User: Which surface of this Bacillota glutaredoxin domain-containing protein does the antibody Fv cover?

Target: MNKVEIYSSDTCGYCQEAKSFFRENNVEYIEHNISKDMEARKELMKKGYMSVPVIVINEEEIVGFNKEKIASALNL

Starting design: VH: QVQLVQSGAEVKKPGASVKVSCKASGYTSTNVLINWMRQAPGQGLEWMGWIDPADGDTTYADKFQGRVTFTLDTSISTAYMELSRLRSDDTAVYYCARFKLFSPEEQYWGQGTLVTVSS VL: DVVMTQSPLSLPVTLGQPASISCRSSQSLQANPDRTLLHWYLQKPGQSPQLLIYLASKRLSGVPDRFSGSGSGTDFTLKISRVEAEDVGVYYCMQDIKFPLTFGQGTKLEIK

Co-folded model of the target and the binder:
């Protein structure tokens, strides 16, 4: 069972592309929108990142919409 | 125009502490971090950590954990870096820098503060 | 930690000639297809570092077009097409893909 999370923002084009990729492949995900949620922003910064999206798949942290790495982590 | 003005040079003995101030003036924006860096003579730049002016959260580089403290006085738009138990290899120029989250083109650096640690 | 390695560390150049500085990272700095988290700074003598190039290839406003940055993944280059006297100083690459922020060792550019 894959646990998928995405840290996103309101102005992030690649965040929208990543979410579309998840939907197209019937992947359920939890979105943490740092534009609307200060705790999500703090969580992202505590992980050590200054960019979005950051995608977490089964504890693996992937910076940006790296489609090949994301697909591999999901066994797609 | 944002400007960061740091406190003046300091000479300290081993075992002492130093507190460097960094005052922001001019226009300020949201979603920023105040980073602290240092540069030993003839050496490169080393990141010490950041403080988030929004809520005072801090992150310290592992090397400095336990010896450095970042604080804020928001009433005077000033950040502070205090380094304790000084030793001679802490001799360096210390910089504050204000980085905007997700917009690396928006950076403002202080002029630097020389801290000399000698017996 | 992401290790940043610059070469050369010392770069004497004749005025008007080109200069090239290499930076390598121990891991990919590529976040998104158009977002490479690698930045270049110039520290002129007696001054704080000044941002020149951000996101590997984008010139900061006011930086002359004789400066250009290129590269992706782990290998990056800063080029100066014709070196001027005002270009003297130490050049640093820096990554911000993940904390701690890390810098290259620096490349000291001098006029010979």
């Amino acid at each position: 069972m894959n646990k998928v999370e995405i840290y996103s923002s309101d102005t992030c084009g690649y965040c929208q592309e990543a979410k579309s990729f998840f939907r197209e492949n019937n992947v359920e995900y939890i979105e943490h929108n740092i534009s609307k949620d200060m705790e999500a922003r703090k969580e992202l910064m505590k992980k050590g990142y200054m960019s979005v999206p950051v995608i977490v798949i089964n504890e693996e942290e992937i910076v940006g919409f790296n489609k090949e790495k994301i697909a591999s982590a999901l066994n797609l | 125009q944002v400007q960061l003005v740091q406190s003046g040079a300091e000479v300290k003995k081993p075992g002492a502490s130093v507190k460097v101030s960094c005052k922001a003036s001019g226009y300020t924006s949201t979603n920023v971090l105040i980073n602290w860096m240092r540069q030993a003579p003839g050496q490169g730049l080393e990141w010490m950590g950041w403080i988030d002016p929004a809520d005072g959260d801090t992150t310290y580089a592992d090397k400095f954990q336990g010896r450095v403290t970042f604080t804020l006085d928001t009433s005077i738009s000033t950040a502070y870096m205090e380094l304790s138990r000084l030793r001679s290899d802490d001799t360096a120029v210390y910089y504050c820098a204000r980085f905007k989250l997700f917009s690396p083109e928006e950076q403002y650096w202080g002029q630097g503060t020389l801290v000399t640690v000698s017996s | 930690d992401v290790v940043m390695t610059q070469s050369p560390l010392s770069l004497p150049v004749t005025l008007g000639q080109p200069a090239s500085i290499s930076c390598r990272s121990s891991q990919s700095l590529q976040a998104n297809p158009d977002r490479t988290l690698l930045h270049w700074y110039l520290q002129k003598p007696g001054q704080s570092p000044q941002l020149l190039i951000y996101l590997a290839s984008k010139r900061l406003s006011g930086v002359p077009d004789r400066f250009s940055g290129s590269g992706s993944g782990t290998d990056f280059t800063l080029k100066i097409s014709r070196v001027e006297a005002e270009d003297v100083g130490v050049y640093y690459c820096m990554q911000d893909i993940k904390f701690p922020l890390t810098f290259g060792q620096g490349t000291k550019l001098e006029i010979k």

Model: It covers a helical face bearing R41, K42 and M45, the loop from G48 to P53, and a patch around Y14, V63 and F65. The structures and binding changes described here are computational predictions, not observations. Binder residues carry VH or VL, and unprefixed ones are the target's. Numbering is sequential along each chain, not by an antibody scheme.

User: The first trial is VH D52→N + VL N32→S. VH D52 forms a salt bridge with R41, while VL N32 touches Y14 and hydrogen-bonds to the V52 and F65 backbone. Is predicted binding gained or reduced?

Model: Greatly reduced, with no reliable pose. Losing the charge opposite R41 may contribute, but the changes can't be separated. The starting design remains the current lead.

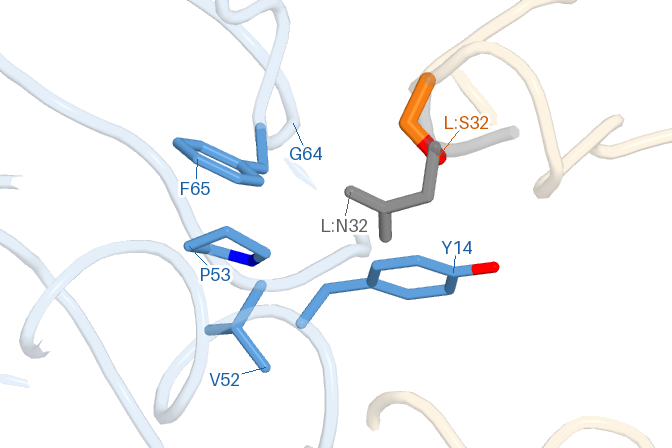
VL N32→S near Y14, V52 and F65, with the old side chain gray, the new one orange and target residues blue. These views use one predicted model apiece and draw its polar contacts as dashes; the discussion ignores those that don't recur across predictions.

User: VL A31, in CDR-L1, grazes S51, V63, G64 and F65. Would VL A31→E outcompete the current lead?

Model: No, it is predicted to lose. Its placement is uncertain, but a charge may be costly in this partly nonpolar spot.

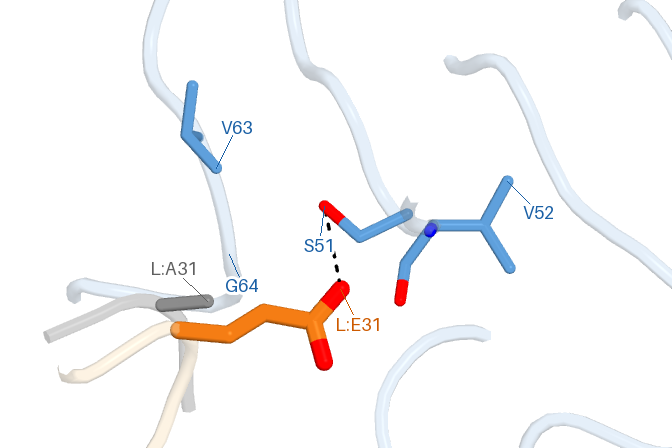
VL A31→E beside S51, V52, V63 and G64.

User: VL D34 rests against Y14. Claim: VL D34→I makes a better binder. Agree or disagree?

Model: Disagree; predicted binding is far worse, and no dependable pose emerges. Tyrosine has a hydroxyl as well as a ring, so a small polar neighbour may suit it better.

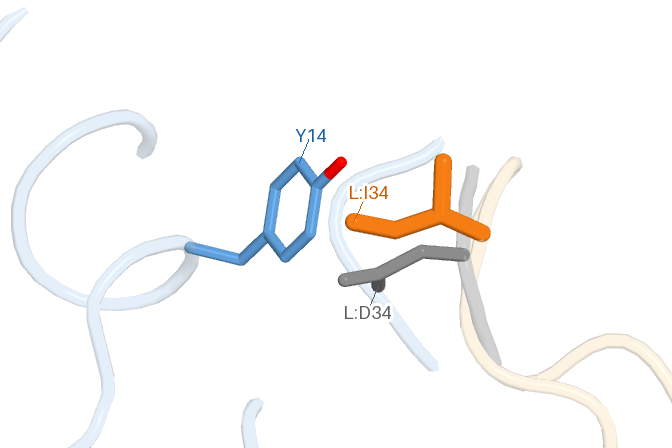
VL D34→I beside Y14.

User: Hypothetically, would VL A31→Q + VL D34→I, at those same contacts near V63 and Y14, make binding worse or better?

Model: Much worse in the prediction, again without a trustworthy pose. The isoleucine is harmful alone, so this says little about glutamine.

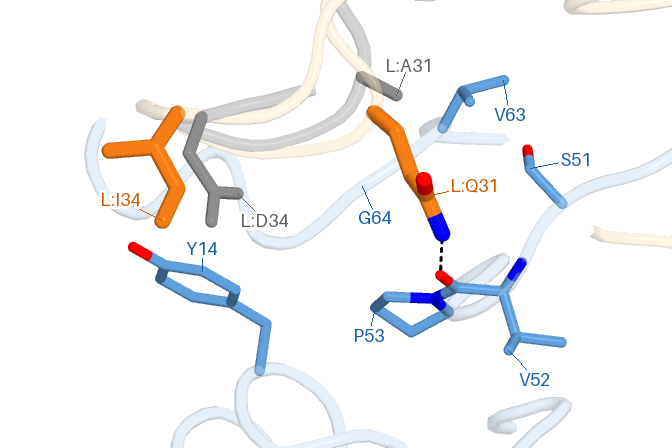
VL A31→Q + VL D34→I near Y14, S51 and V63.

User: VH F102, in CDR-H3, lies against I34, M50 and S51, and VL I97, in CDR-L3, against V63. Is binding gained or reduced with VH F102→L + VL I97→Y?

Model: Gained, as modelled, and both changes enter the current lead. VH L102 meets S51 and V52 and makes a backbone hydrogen bond with M50, while VL Y97 still touches V63. The smaller leucine may let its loop settle closer, though either change could be responsible.

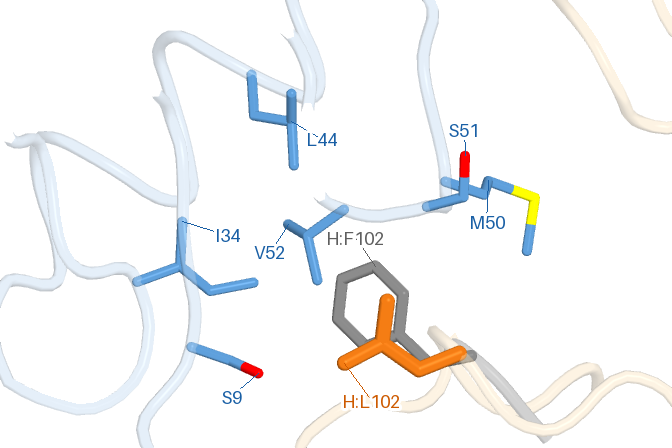
VH F102→L among I34, M50, S51 and V52.

User: VL A31 now sits against V63, and VL L37 brushes S51. Would VL A31→N + VL L37→K outcompete the current lead?

Model: No, it is expected to lose heavily. VL N31 hydrogen-bonds to S51 and VL K37 leans on it, but VH L102 loses its M50 bond and VL D34 leaves Y14. Crowding around S51 may displace both loops.

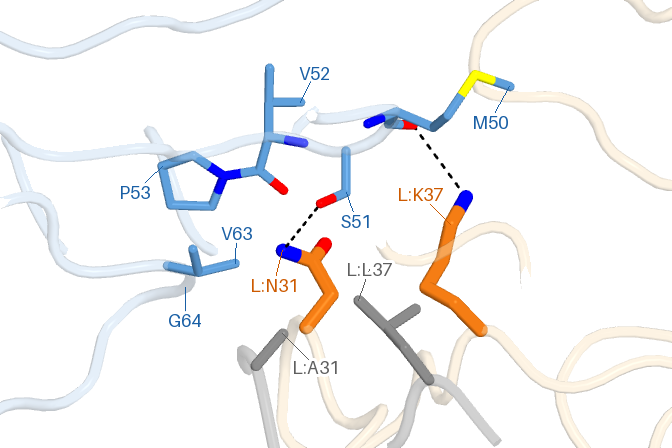
VL A31→N + VL L37→K near M50, S51 and V63.

User: Claim: VL D34→M, at the Y14 contact, improves binding. Agree or disagree?

Model: Disagree; computed binding is far worse, with no settled pose. Flexible methionine fares as poorly as branched isoleucine, suggesting that aspartate's polarity or short length matters.

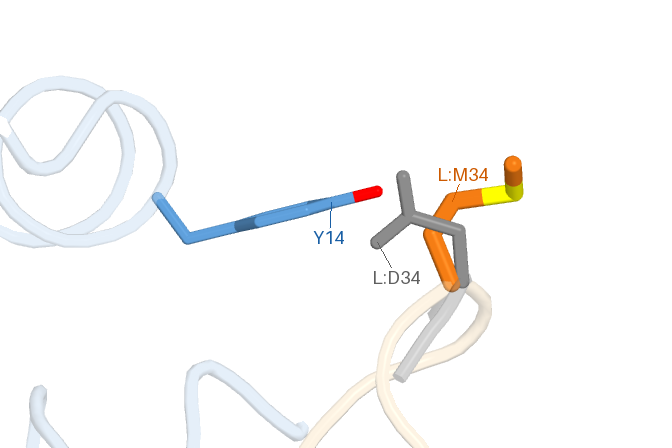
VL D34→M next to Y14.

User: VH N31, in CDR-H1, hydrogen-bonds to R41, and VH K100 just reaches M50. Would VH N31→Y + VH K100→D make binding worse or better?

Model: Far worse, by prediction. VH Y31 turns to I34 and hydrogen-bonds to S35, while VH D100 has no lasting contact. The VH T30 backbone picks up R41 and VH D55 presses against K42, but VH L102 loses its M50 bond. Added bulk or the charge reversal could be unsettling the fit.

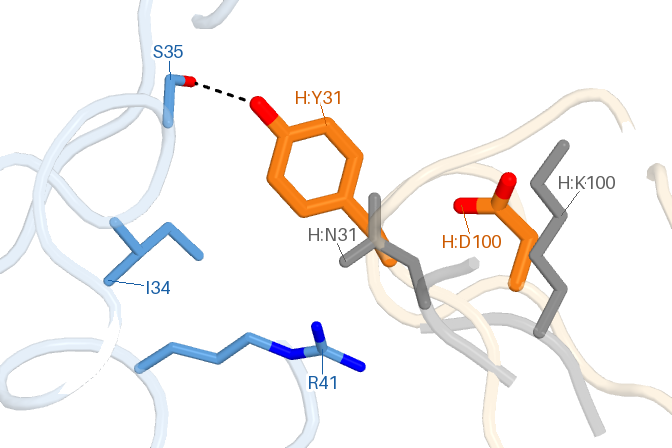
VH N31→Y + VH K100→D with I34, S35 and R41.

User: VH L102 bonds to the M50 backbone and touches S51 and V52; VL A31 touches V63. Is binding gained or reduced with VH L102→F + VL A31→N?

Model: Sharply reduced in the model, which can't place the binder reliably. Asparagine at VL 31 appears in another losing pair, but restoring phenylalanine may also hurt.

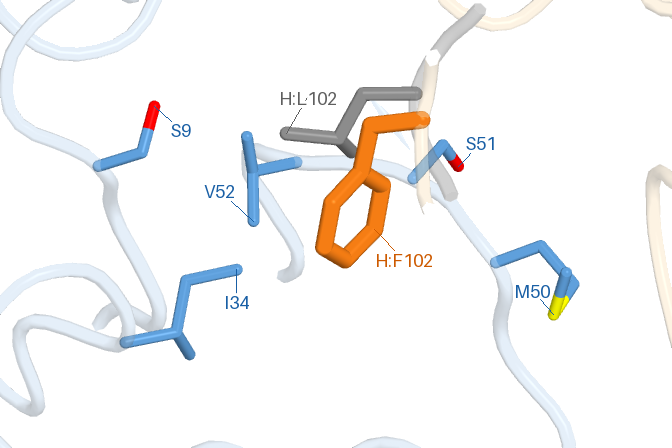
VH L102→F near I34, M50, S51 and V52.

User: VH L102→E + VL N32→T replaces that same leucine, plus the asparagine contacting Y14 and the V52 and F65 backbone. Would it outcompete the current lead?

Model: No, it is predicted to lose. VH E102 keeps the M50 bond and adds one to S9. VL T32 touches Y14 without the backbone bonds, and VL D34 slips off Y14. The new bond may not repay the cost of stripping water from glutamate, though threonine could share the blame.

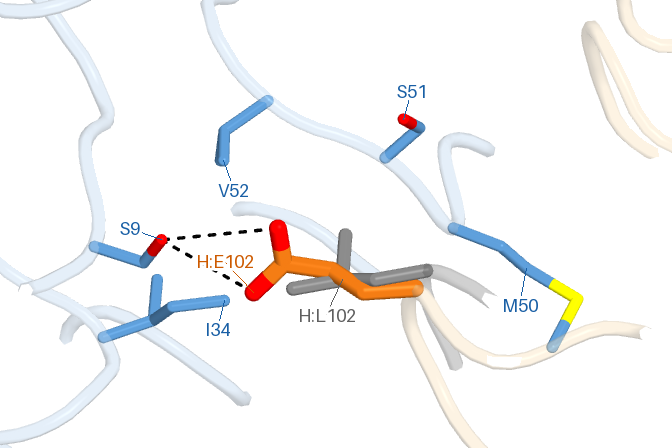
VH L102→E near S9, M50, S51 and V52.

User: VH W50, in CDR-H2, covers M45, and VL A31 meets V63. Claim: VH W50→Y + VL A31→I is a better binder. Agree or disagree?

Model: Agree, it is predicted to bind better and becomes the current lead. VH Y50 still covers M45, while VL I31 spans S51, V52, V63 and G64. VL D96 and VL L101 gain contact with M50, though VH L102 loses its bond there. Isoleucine plausibly fills space that alanine leaves empty, but neither change is tested alone.

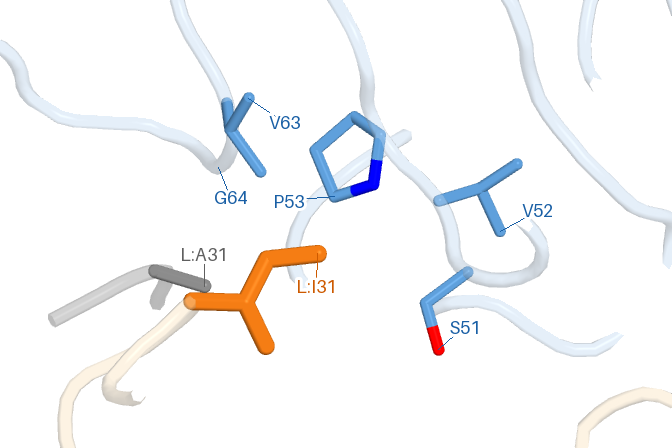
VL A31→I among S51, V52, V63 and G64.

User: VH N31 bonds to R41. VL F99 lies against M45, G48 and M50, with a backbone bond to G48. Hypothetically, is VH N31→W + VL F99→H worse or better?

Model: Worse, as computed. VH W31 trades the R41 bond for contact with I34 and S35. VL H99 keeps G48 and M50 but loses M45, and VL D96 leaves M50. Either the missing bond or thinner cover over the methionines could explain it.

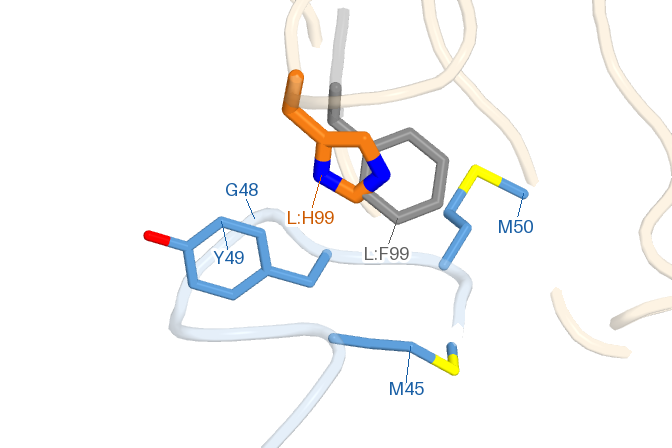
VL F99→H beside M45, G48, Y49 and M50.

User: Is binding gained or reduced with VL I31→Q, where isoleucine contacts S51, V52, V63 and G64?

Model: Predicted binding is greatly reduced. Glutamine keeps S51 and V63 and hydrogen-bonds to the V52 and P53 backbone, while VL D34 loses Y14. This lone change suggests that nonpolar fit is worth more here than added hydrogen bonds, which must replace bonds to water.

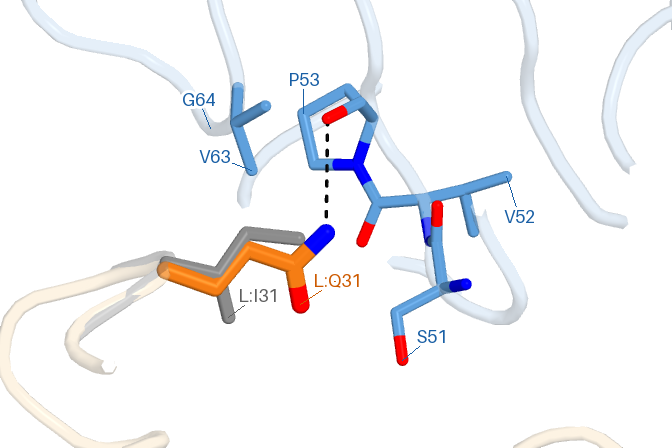
VL I31→Q near S51, V52, P53 and V63.

User: VL N32 touches Y14 and bonds to the F65 backbone; VL Y97 rests on V63. Would VL N32→L + VL Y97→H outcompete the current lead?

Model: No, it is expected to lose by a wide margin. With no credible pose, the contacts can't say which change is responsible.

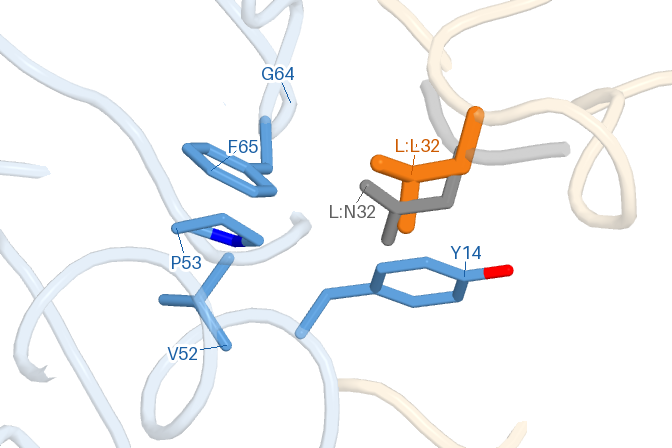
VL N32→L beside Y14, G64 and F65.

User: VH L102 contacts S51 and V52, and VL N32 contacts Y14 and F65. Claim: VH L102→S + VL N32→F binds better. Agree or disagree?

Model: Disagree; modelled binding is far worse. VH S102 bonds to the M50 and V52 backbone, and VL F32 spreads across Y14, P53, G64 and F65. Despite further gains elsewhere, VL P33 and VL D34 both lose Y14. The ring may push its neighbours aside, or serine may leave leucine's space unfilled.

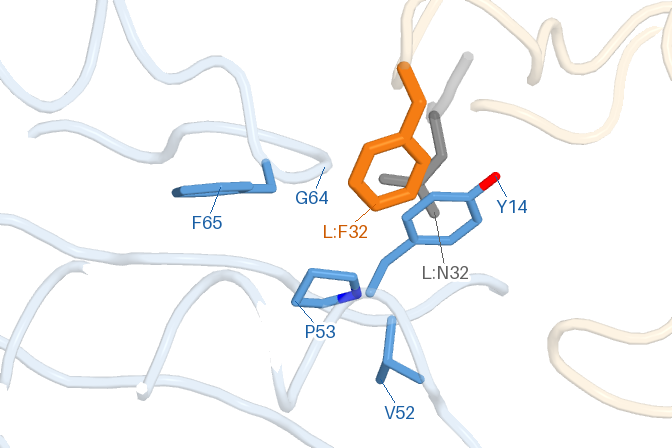
VL N32→F among Y14, P53, G64 and F65.

User: VH A54 touches M38, and VL L101 touches M50. Would VH A54→Y + VL L101→V make binding worse or better?

Model: Worse, the prediction says. VH Y54 stays on M38 and VL R35 gains a bond to S51, but VL V101 scarcely reaches M50. The shorter side chain is a plausible cause, though it isn't isolated.

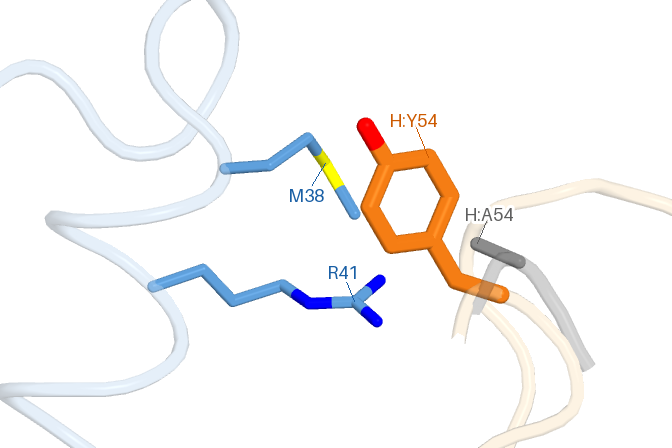
VH A54→Y beside M38 and R41.

User: Is binding gained or reduced with VL N32→L alone, replacing the asparagine that meets Y14 and bonds to F65?

Model: Neither; predicted binding is about unchanged, so the current lead stays. Leucine lies against Y14, G64 and F65, and the VL I31 backbone bonds to F65, perhaps offsetting lost contacts such as VL D34 with Y14. This points to VL Y97→H as the damaging part of the earlier pair.

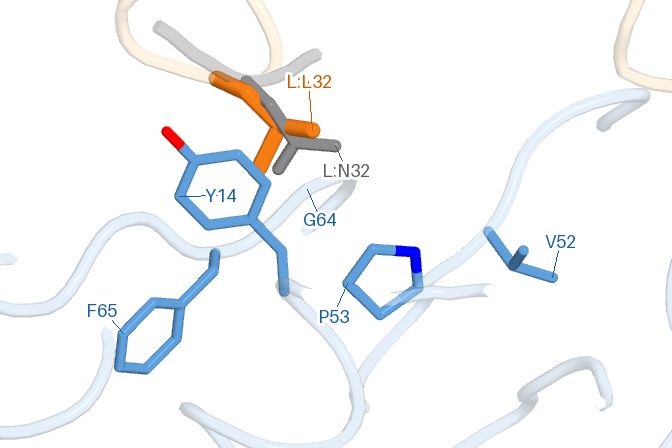
VL N32→L with Y14, P53, G64 and F65.

User: Would VL N32→D, at the same Y14 and F65 contacts, outcompete the current lead?

Model: Yes, it is predicted to, and it becomes the current lead. VL D32 keeps Y14 without the F65 bond, and VL I31 loses S51. However, VL D34 now hydrogen-bonds to Y14, and VL R35 to the V52 backbone. Aspartate is nearly asparagine's size, so its charge may help by repositioning its neighbours.

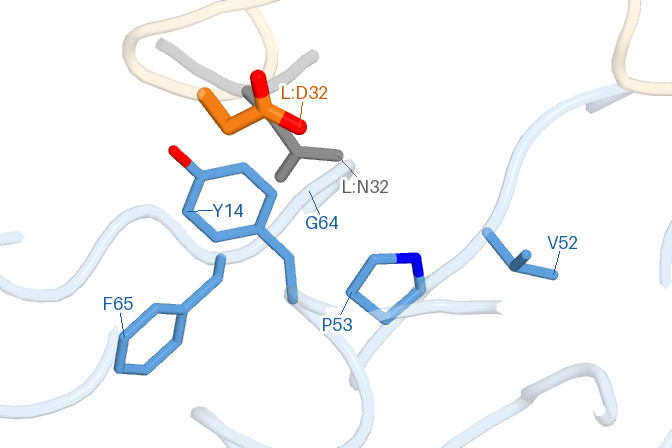
VL N32→D near Y14, V52 and F65.

User: Which design is best overall?

Model: The one carrying VH W50→Y + VH F102→L + VL A31→I + VL N32→D + VL I97→Y. It is predicted to bind far better than the start, with a confidently modelled interface.

Final design: VH: QVQLVQSGAEVKKPGASVKVSCKASGYTSTNVLINWMRQAPGQGLEWMGYIDPADGDTTYADKFQGRVTFTLDTSISTAYMELSRLRSDDTAVYYCARFKLLSPEEQYWGQGTLVTVSS VL: DVVMTQSPLSLPVTLGQPASISCRSSQSLQIDPDRTLLHWYLQKPGQSPQLLIYLASKRLSGVPDRFSGSGSGTDFTLKISRVEAEDVGVYYCMQDYKFPLTFGQGTKLEIK

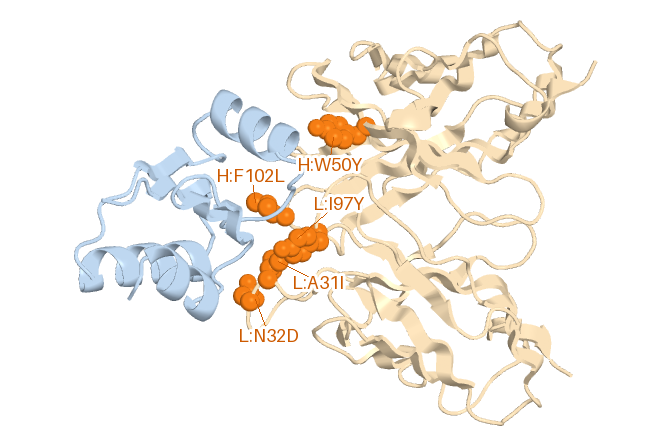
The whole final complex, with the target pale blue, the binder pale orange and side chains that differ from the start as orange spheres.

User: What does this target want from a binder?

Model: The predictions favor polar partners for its basic helix: VH N31 and VH D52 at R41, and VH D55 at K42. They favor nonpolar or aromatic cover for the methionines, with VH L33 and VH Y50 on M45, and VH L101, VL F99 and VL L101 on M50. VL F99 also bonds to the G48 backbone, VH L102 fits against I34, S51 and V52, and VL I31 and VL Y97 cover V63. Around Y14, they favor short acidic residues at VL 32 and VL 34, flanking VL P33.

They disfavor glutamate or glutamine at VL 31, hydrophobic replacements at VL 34 and probably histidine at VL 97. Large aromatics at VH 31, polar residues at VH 102 and a shorter VL 101 are also suspect, though seen only in paired changes. Extra hydrogen bonds alone are a poor guide to predicted binding, so judge each change by how its whole loop sits on the target.